# Interface mutations in a minibinder against a colicin E3-like ribonuclease domain-containing protein

The starting design is an 84-residue minibinder that rests its second and fourth helices against a colicin E3-like ribonuclease domain-containing protein from Mycobacteriales. All structures and binding outcomes described here are computed, and none comes from an experiment.

Target sequence, possibly one domain of the protein: MTYTPLPRDSPFLAGLERVSRNGGPHRFRDDDYIYEYDPTHGGELEIYNRQGYHRGVANVMTGEVIKPAVKGRRIDV

Starting binder sequence: LSAELERLLLELARILRERPDDINAYNRIMTRMRRYKMLSEDVLLRIIRDLREAAARASPESRPQIEDLIEDLEDIVKRKRRAQ

This is the structural model for those sequences.
Amino acid sequence: MTYTPLPRDSPFLAGLERVSRNGGPHRFRDDDYIYEYDPTHGGELEIYNRQGYHRGVANVMTGEVIKPAVKGRRIDV
Amino acid sequence: LSAELERLLLELARILRERPDDINAYNRIMTRMRRYKMLSEDVLLRIIRDLREAAARASPESRPQIEDLIEDLEDIVKRKRRAQ
């Protein structure tokens, strides 16, 4: 299992608002979705809707969705 | 409505009609459309209509993921209406 640090130069992340008030994963958002950085698997973004339900996994550099939603996966919003 | 956005809307409609179970194809098109920061209510309602038609034809395994997309877009429409 490899650790990939948060990229500094992601064009996708540059367009998002950083939400980093507490400990835990790096979190970003736009008006509609919340993105959490997962440093495993070469670095990925977990996507959640405004209610905290999982909606997929995206490439951290492009925002392209690469994996579908995982049923039951959620975060506190 | 830009020519690129109209092309993406047509491509989405085609994929939903022809391959309603191809969730990754929908998500790829939706990701490209998010570059257009404020999709109008009219555009959102077009996408929702096409997603509803796809959900009616989709497998039981795919239908919930289409319905998740619809739910998220309906929330956006509700928020736009409240802001008026």

On binder helix 2, N27 lies against target V65 and R28 against target E64. Helix 4 supplies mostly charged contacts. Its D68, E71 and D72 form salt bridges with target R55, and D72 also hydrogen-bonds to target Y33 and N49. Farther along, binder D75 pairs with target R50, while binder I76 and R79 meet target D32.

Each mutant is compared with the parent sequence, meaning the best design up to that point. Mutations always belong to the binder, and target residues are identified as such.

## The margin of helix 2

M30V shortens a helix 2 side chain that has no stable contact with the target. When binding is evaluated, the mutation is predicted to help, and it is carried forward. V30 also lacks a stable contact, but R34 now rests against target D32 and R35 against target F12. The benefit may be indirect, arising from how the helix settles.

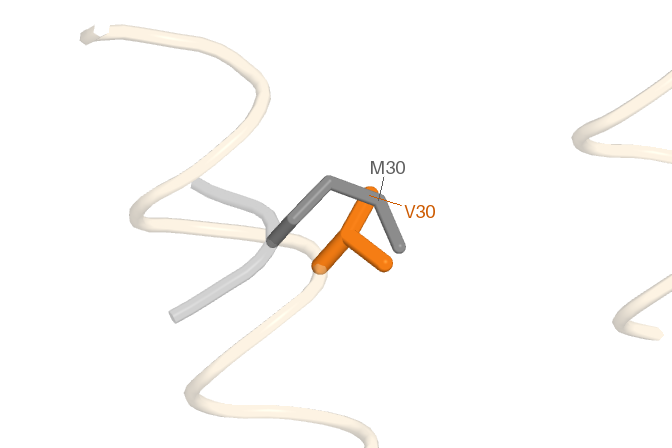
M30V, with no target residue near enough to draw; close-ups show the old side chain in gray, the new one in orange and target residues in blue. The close-ups each come from a single predicted structure, whose polar contacts are dashed; only those that persist from model to model count as bonds in the text.

## Helix 4 and the charged surface around target R50 and R55

R79Y replaces an arginine that pairs with target D32, hydrogen-bonds to the backbone of target D31 and lies against the like-charged target R50. For this binder, the mutation is predicted to hinder binding severely. The tyrosine only grazes target R50, the binder shifts, and R34 loses its salt bridge to target D32. Relief of repulsion apparently cannot repay the lost polar contacts.

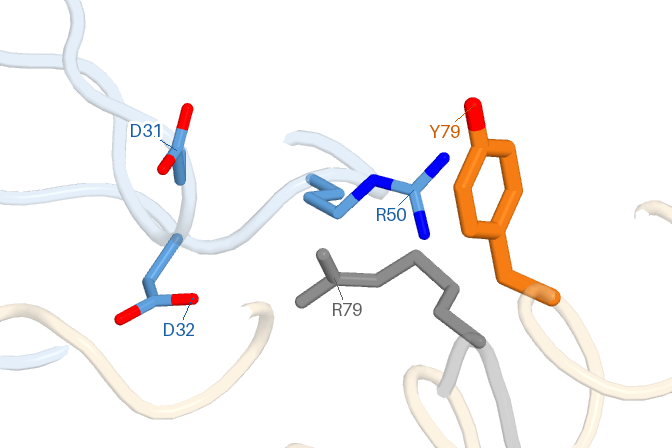
R79Y with target D31, D32 and R50.

L69Q and E71K together alter a leucine that brushes target Y33 and a glutamate paired with target R55. With both swapped in, the design ends up a weaker binder in the model. Q69 makes only glancing contacts, K71 makes no lasting one, and D75 no longer pairs with target R50. Reversing a charge beside target R55 is a plausible cause, although the two mutations are not separated.

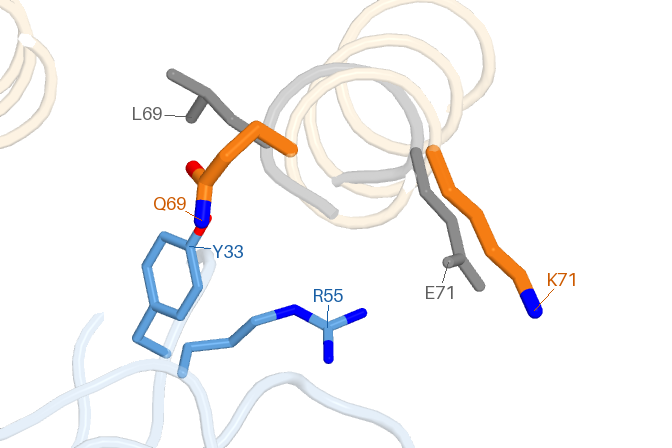
L69Q and E71K with target Y33 and R55.

D72H removes the aspartate that links target Y33, N49 and R55. Binding is expected to fall sharply. The mutant cannot be placed reliably on the target, so its contacts are unknown. A larger, mostly neutral histidine probably cannot reproduce the carboxylate's combination of hydrogen bonds and charge pairing.

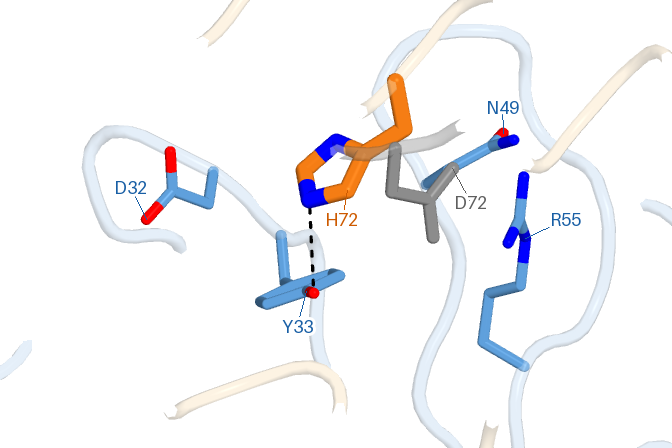
D72H with target D32, Y33, N49 and R55.

R35A and D75L change an arginine lying against target F12 and the aspartate paired with target R50. The combination is informative because it greatly impairs predicted binding. No dependable arrangement of the complex emerges, and the loss of either contact could contribute.

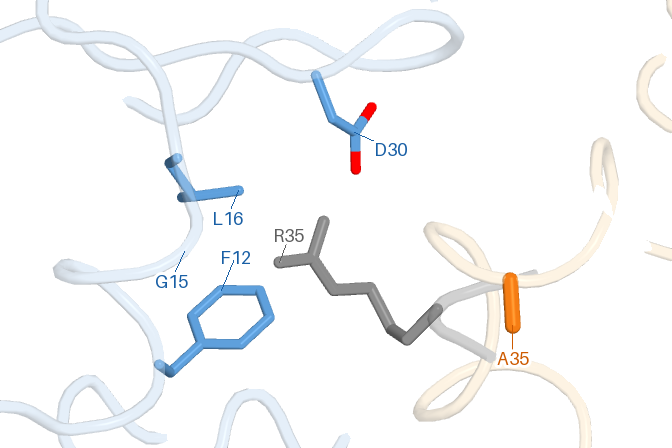
R35A, with the mutant overlaid on the parent's pose, beside target F12, G15, L16 and D30.

D75T changes the same partner of target R50, this time alone. In the computed evaluation, it hurts binding badly. T75 has no persistent contact, R79 loses its hold on target D31 and R50, and R35 leaves target F12. Both mutants at position 75 are consistent with a need for negative charge near target R50.

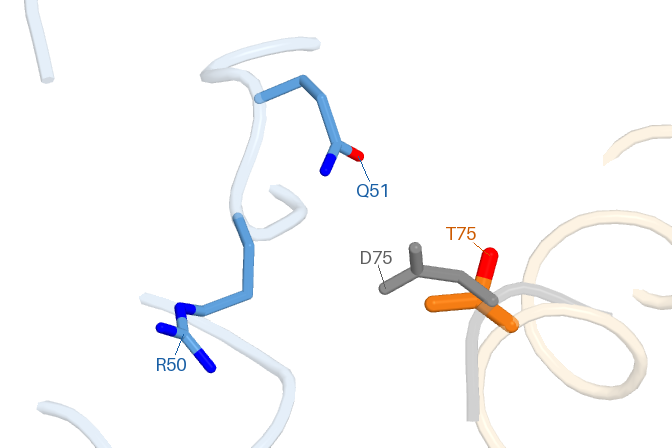
D75T with target R50 and Q51.

## Both helices and the target's loops

N27M and D68G replace an asparagine touching target V65 and an aspartate paired with target R55. For this binder, the two together help predicted binding, and both join the parent sequence. M27 stays against target V65, the G68 backbone hydrogen-bonds to target R55, and D72 gains close contact with target N49. Methionine may suit the nonpolar valine, and glycine may allow a closer approach, but neither can be credited alone.

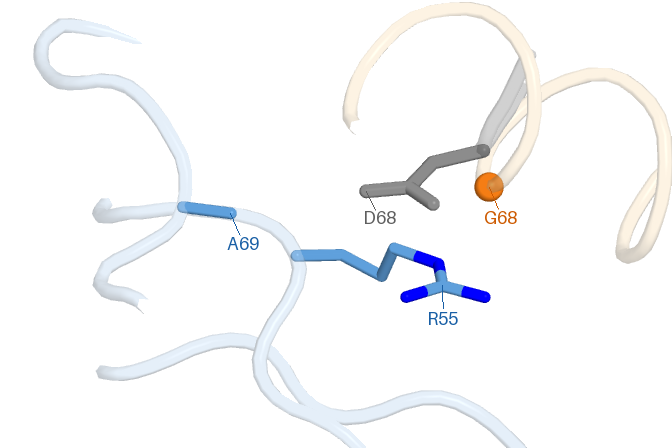
D68G with target R55 and A69.

R34Y exchanges an arginine that forms salt bridges with target D30 and D32 and touches target Y33. With tyrosine swapped in, the design is modelled as a much weaker binder. Y34 hydrogen-bonds to both aspartates and still touches target Y33, but M27 leaves target V65 and E71 loses its pairing with target R55. Neutral hydrogen bonds may be a poor substitute for charge beside this acidic loop, or the cost may lie in the disturbance elsewhere.

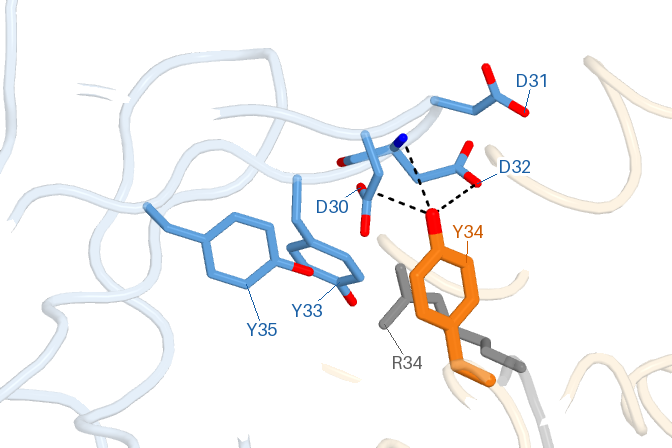
R34Y with target D30, D31, D32, Y33 and Y35.

R32S trims a helix 2 arginine that has no regular partner on the target. The model expects binding to rise, and the mutation is kept. S32 has no partner either, but the binder repositions. I23 and Y26 reach target P68, and Y26 hydrogen-bonds to the backbone of target R55, while R34 releases target D32 and N24 releases target K67. The gain plausibly comes from this new seating.

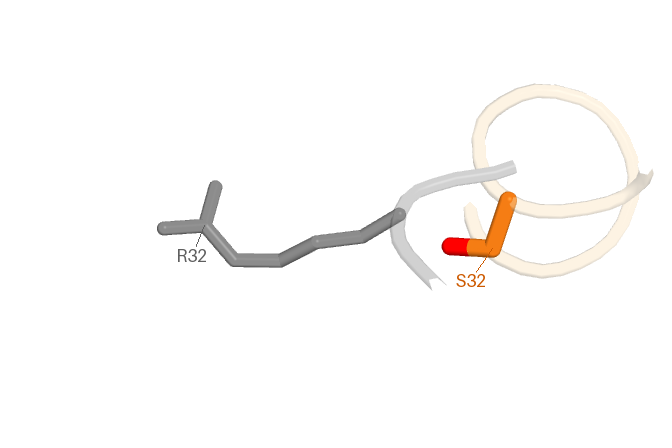
R32S, with no target residue near enough to draw.

## The surface around target P68 and A69

Y26M replaces the tyrosine that now spans target P68 and the backbone of target R55. The mutation merits attention because it is predicted to impair binding. M26 holds neither contact, and the binder shifts, drawing I23 away from target P68 and M27 away from target I66 and K67. A new salt bridge from R28 to target E64 appears insufficient to compensate.

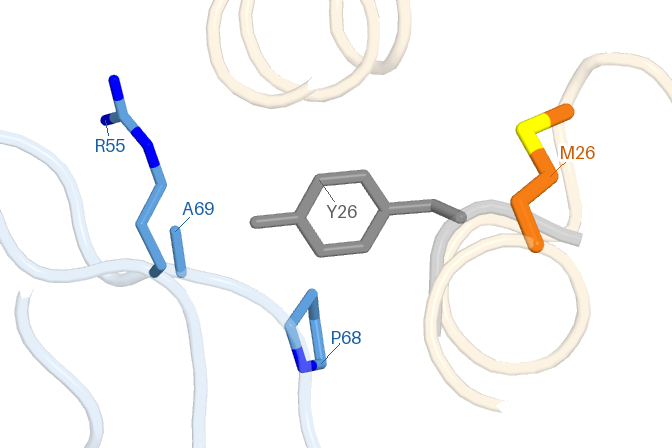
Y26M with target R55, P68 and A69.

Y26E puts a carboxylate in place of the same ring and hydroxyl. On evaluation, it hurts predicted binding greatly, and no reliable bound position is found. The two substitutions suggest that this site favors a ring against the proline and a hydrogen-bonding group for the backbone. Glutamate may also pay for bringing charge to a nonpolar surface.

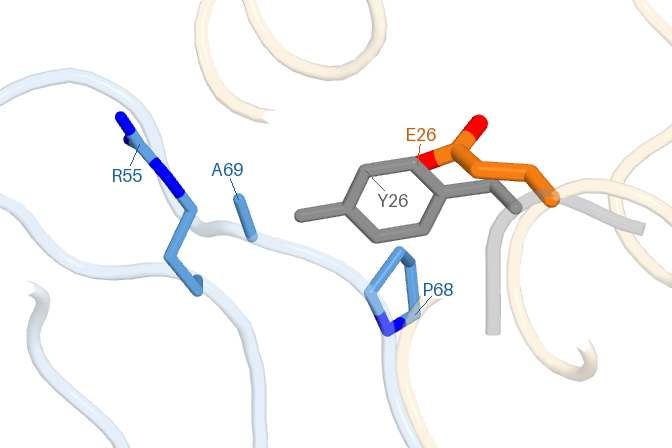
Y26E, with the mutant overlaid on the parent's pose, beside target R55, P68 and A69.

Q65M alters a helix 4 glutamine that touches target A69 and hydrogen-bonds to its backbone. The swap leaves a far weaker binder in the prediction. M65 lies against target P68 instead, and this nonpolar contact seems unable to replace the amide's hydrogen bond.

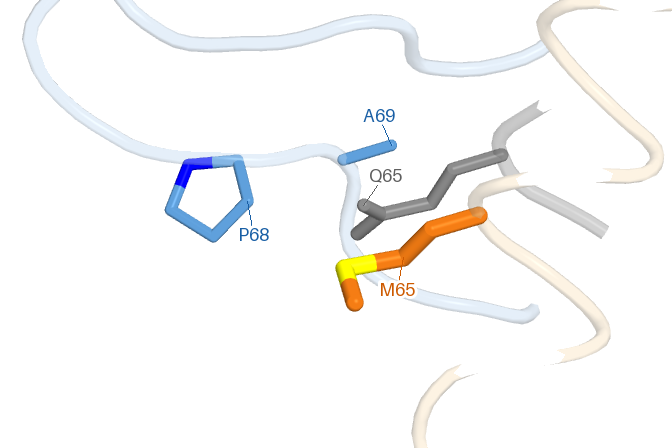
Q65M with target P68 and A69.

## Polar contacts along helices 2 and 4

K37E and I76V change a lysine now paired with target D31 and D32 and an isoleucine that skims target D32. The model expects binding to fall steeply. E37 sets a negative charge beside both aspartates, whereas V76 keeps the same marginal contact. V30, M33 and R79 also lose contacts with this loop. Repulsion is the likelier explanation, though neither mutation is tested alone.

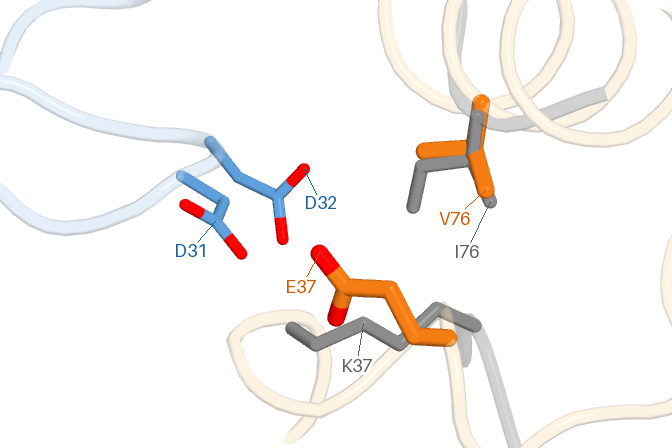
K37E and I76V with target D31 and D32.

T31S removes a methyl group from a threonine that hydrogen-bonds to the backbone of target V65. Binding is expected to hold roughly level, and the parent sequence is retained. Serine makes the same bond, suggesting that the hydroxyl matters more than the methyl.

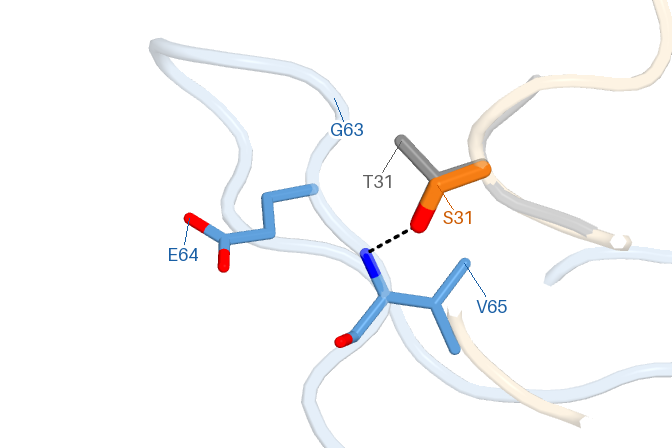
T31S with target G63, E64 and V65.

R79E reverses the charge of the arginine that engages target D31 and D32 beside target R50. The reversal is instructive because it impairs modelled binding. E79 pairs with target R50 but gives up the acidic loop, and D72 loses its hydrogen bond to target N49. The new salt bridge may explain why the penalty is milder than for R79Y, although the parent sequences differ.

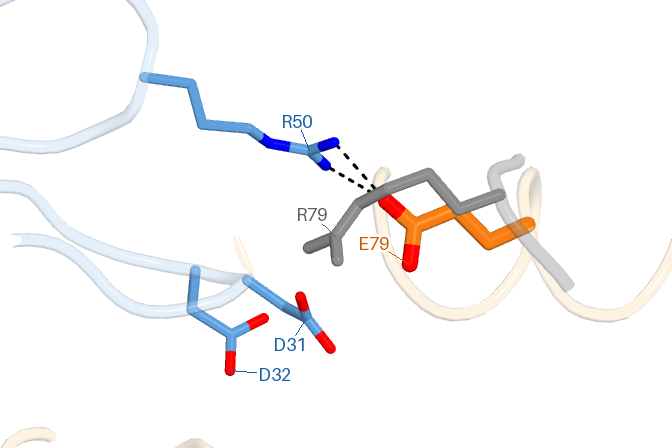
R79E with target D31, D32 and R50.

E71Q neutralizes a glutamate paired with target R55. In the computed evaluation it neither helps nor hurts binding appreciably, so the parent sequence stands. Q71 hydrogen-bonds to target Q51 and R55, while the links from D75 to target R50 and from R79 to target D31 lapse. The new bonds may offset these losses, and a negative charge at position 71 appears dispensable.

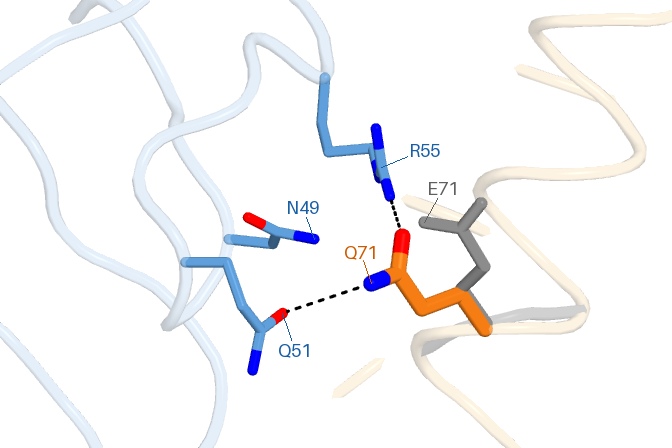
E71Q with target N49, Q51 and R55.

## The assembled interface

The best design carries N27M, M30V, R32S and D68G. It is predicted to bind far better than the starting design, and its interface is modelled with confidence.

Final binder sequence: LSAELERLLLELARILRERPDDINAYMRIVTSMRRYKMLSEDVLLRIIRDLREAAARASPESRPQIEGLIEDLEDIVKRKRRAQ

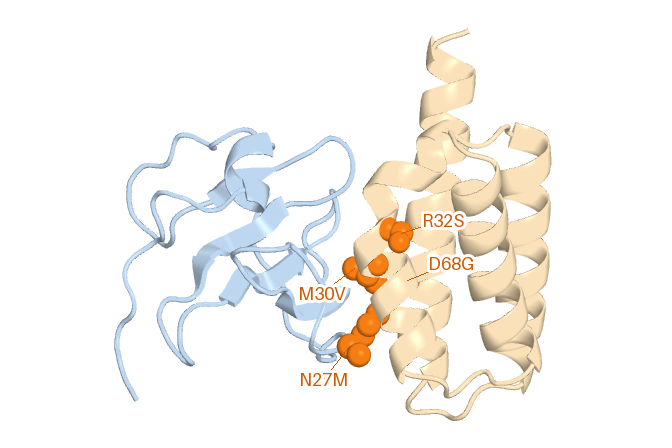
The final complex, with the target in pale blue, the binder in pale orange and side chains that differ from the start as orange spheres.

On helix 4, the predictions favor a polar face: aspartate at 72 for target Y33, N49 and R55, aspartate at 75 near target R50, and glutamine at 65 for the backbone of target A69. Position 71 accepts glutamate or glutamine. Glycine at 68, introduced together with methionine at 27, reaches target R55 through its backbone. Around the target's acidic D30–D32 loop, the predictions favor positive side chains at binder positions 37 and 79, and probably 34, although R34 is not among the final contacts.

On helix 2, the favored arrangement covers target V65–P68 with I23, Y26, M27 and V30. Position 26 does best with tyrosine, and position 31 takes either small hydroxyl-bearing residue. Smaller side chains at 30 and 32 are also favored, apparently through their effect on seating. The changes to avoid, by these predictions, are placing acids beside the acidic loop, replacing R34 or R79 with tyrosine, and giving up the polar groups at 26, 65, 72 and 75.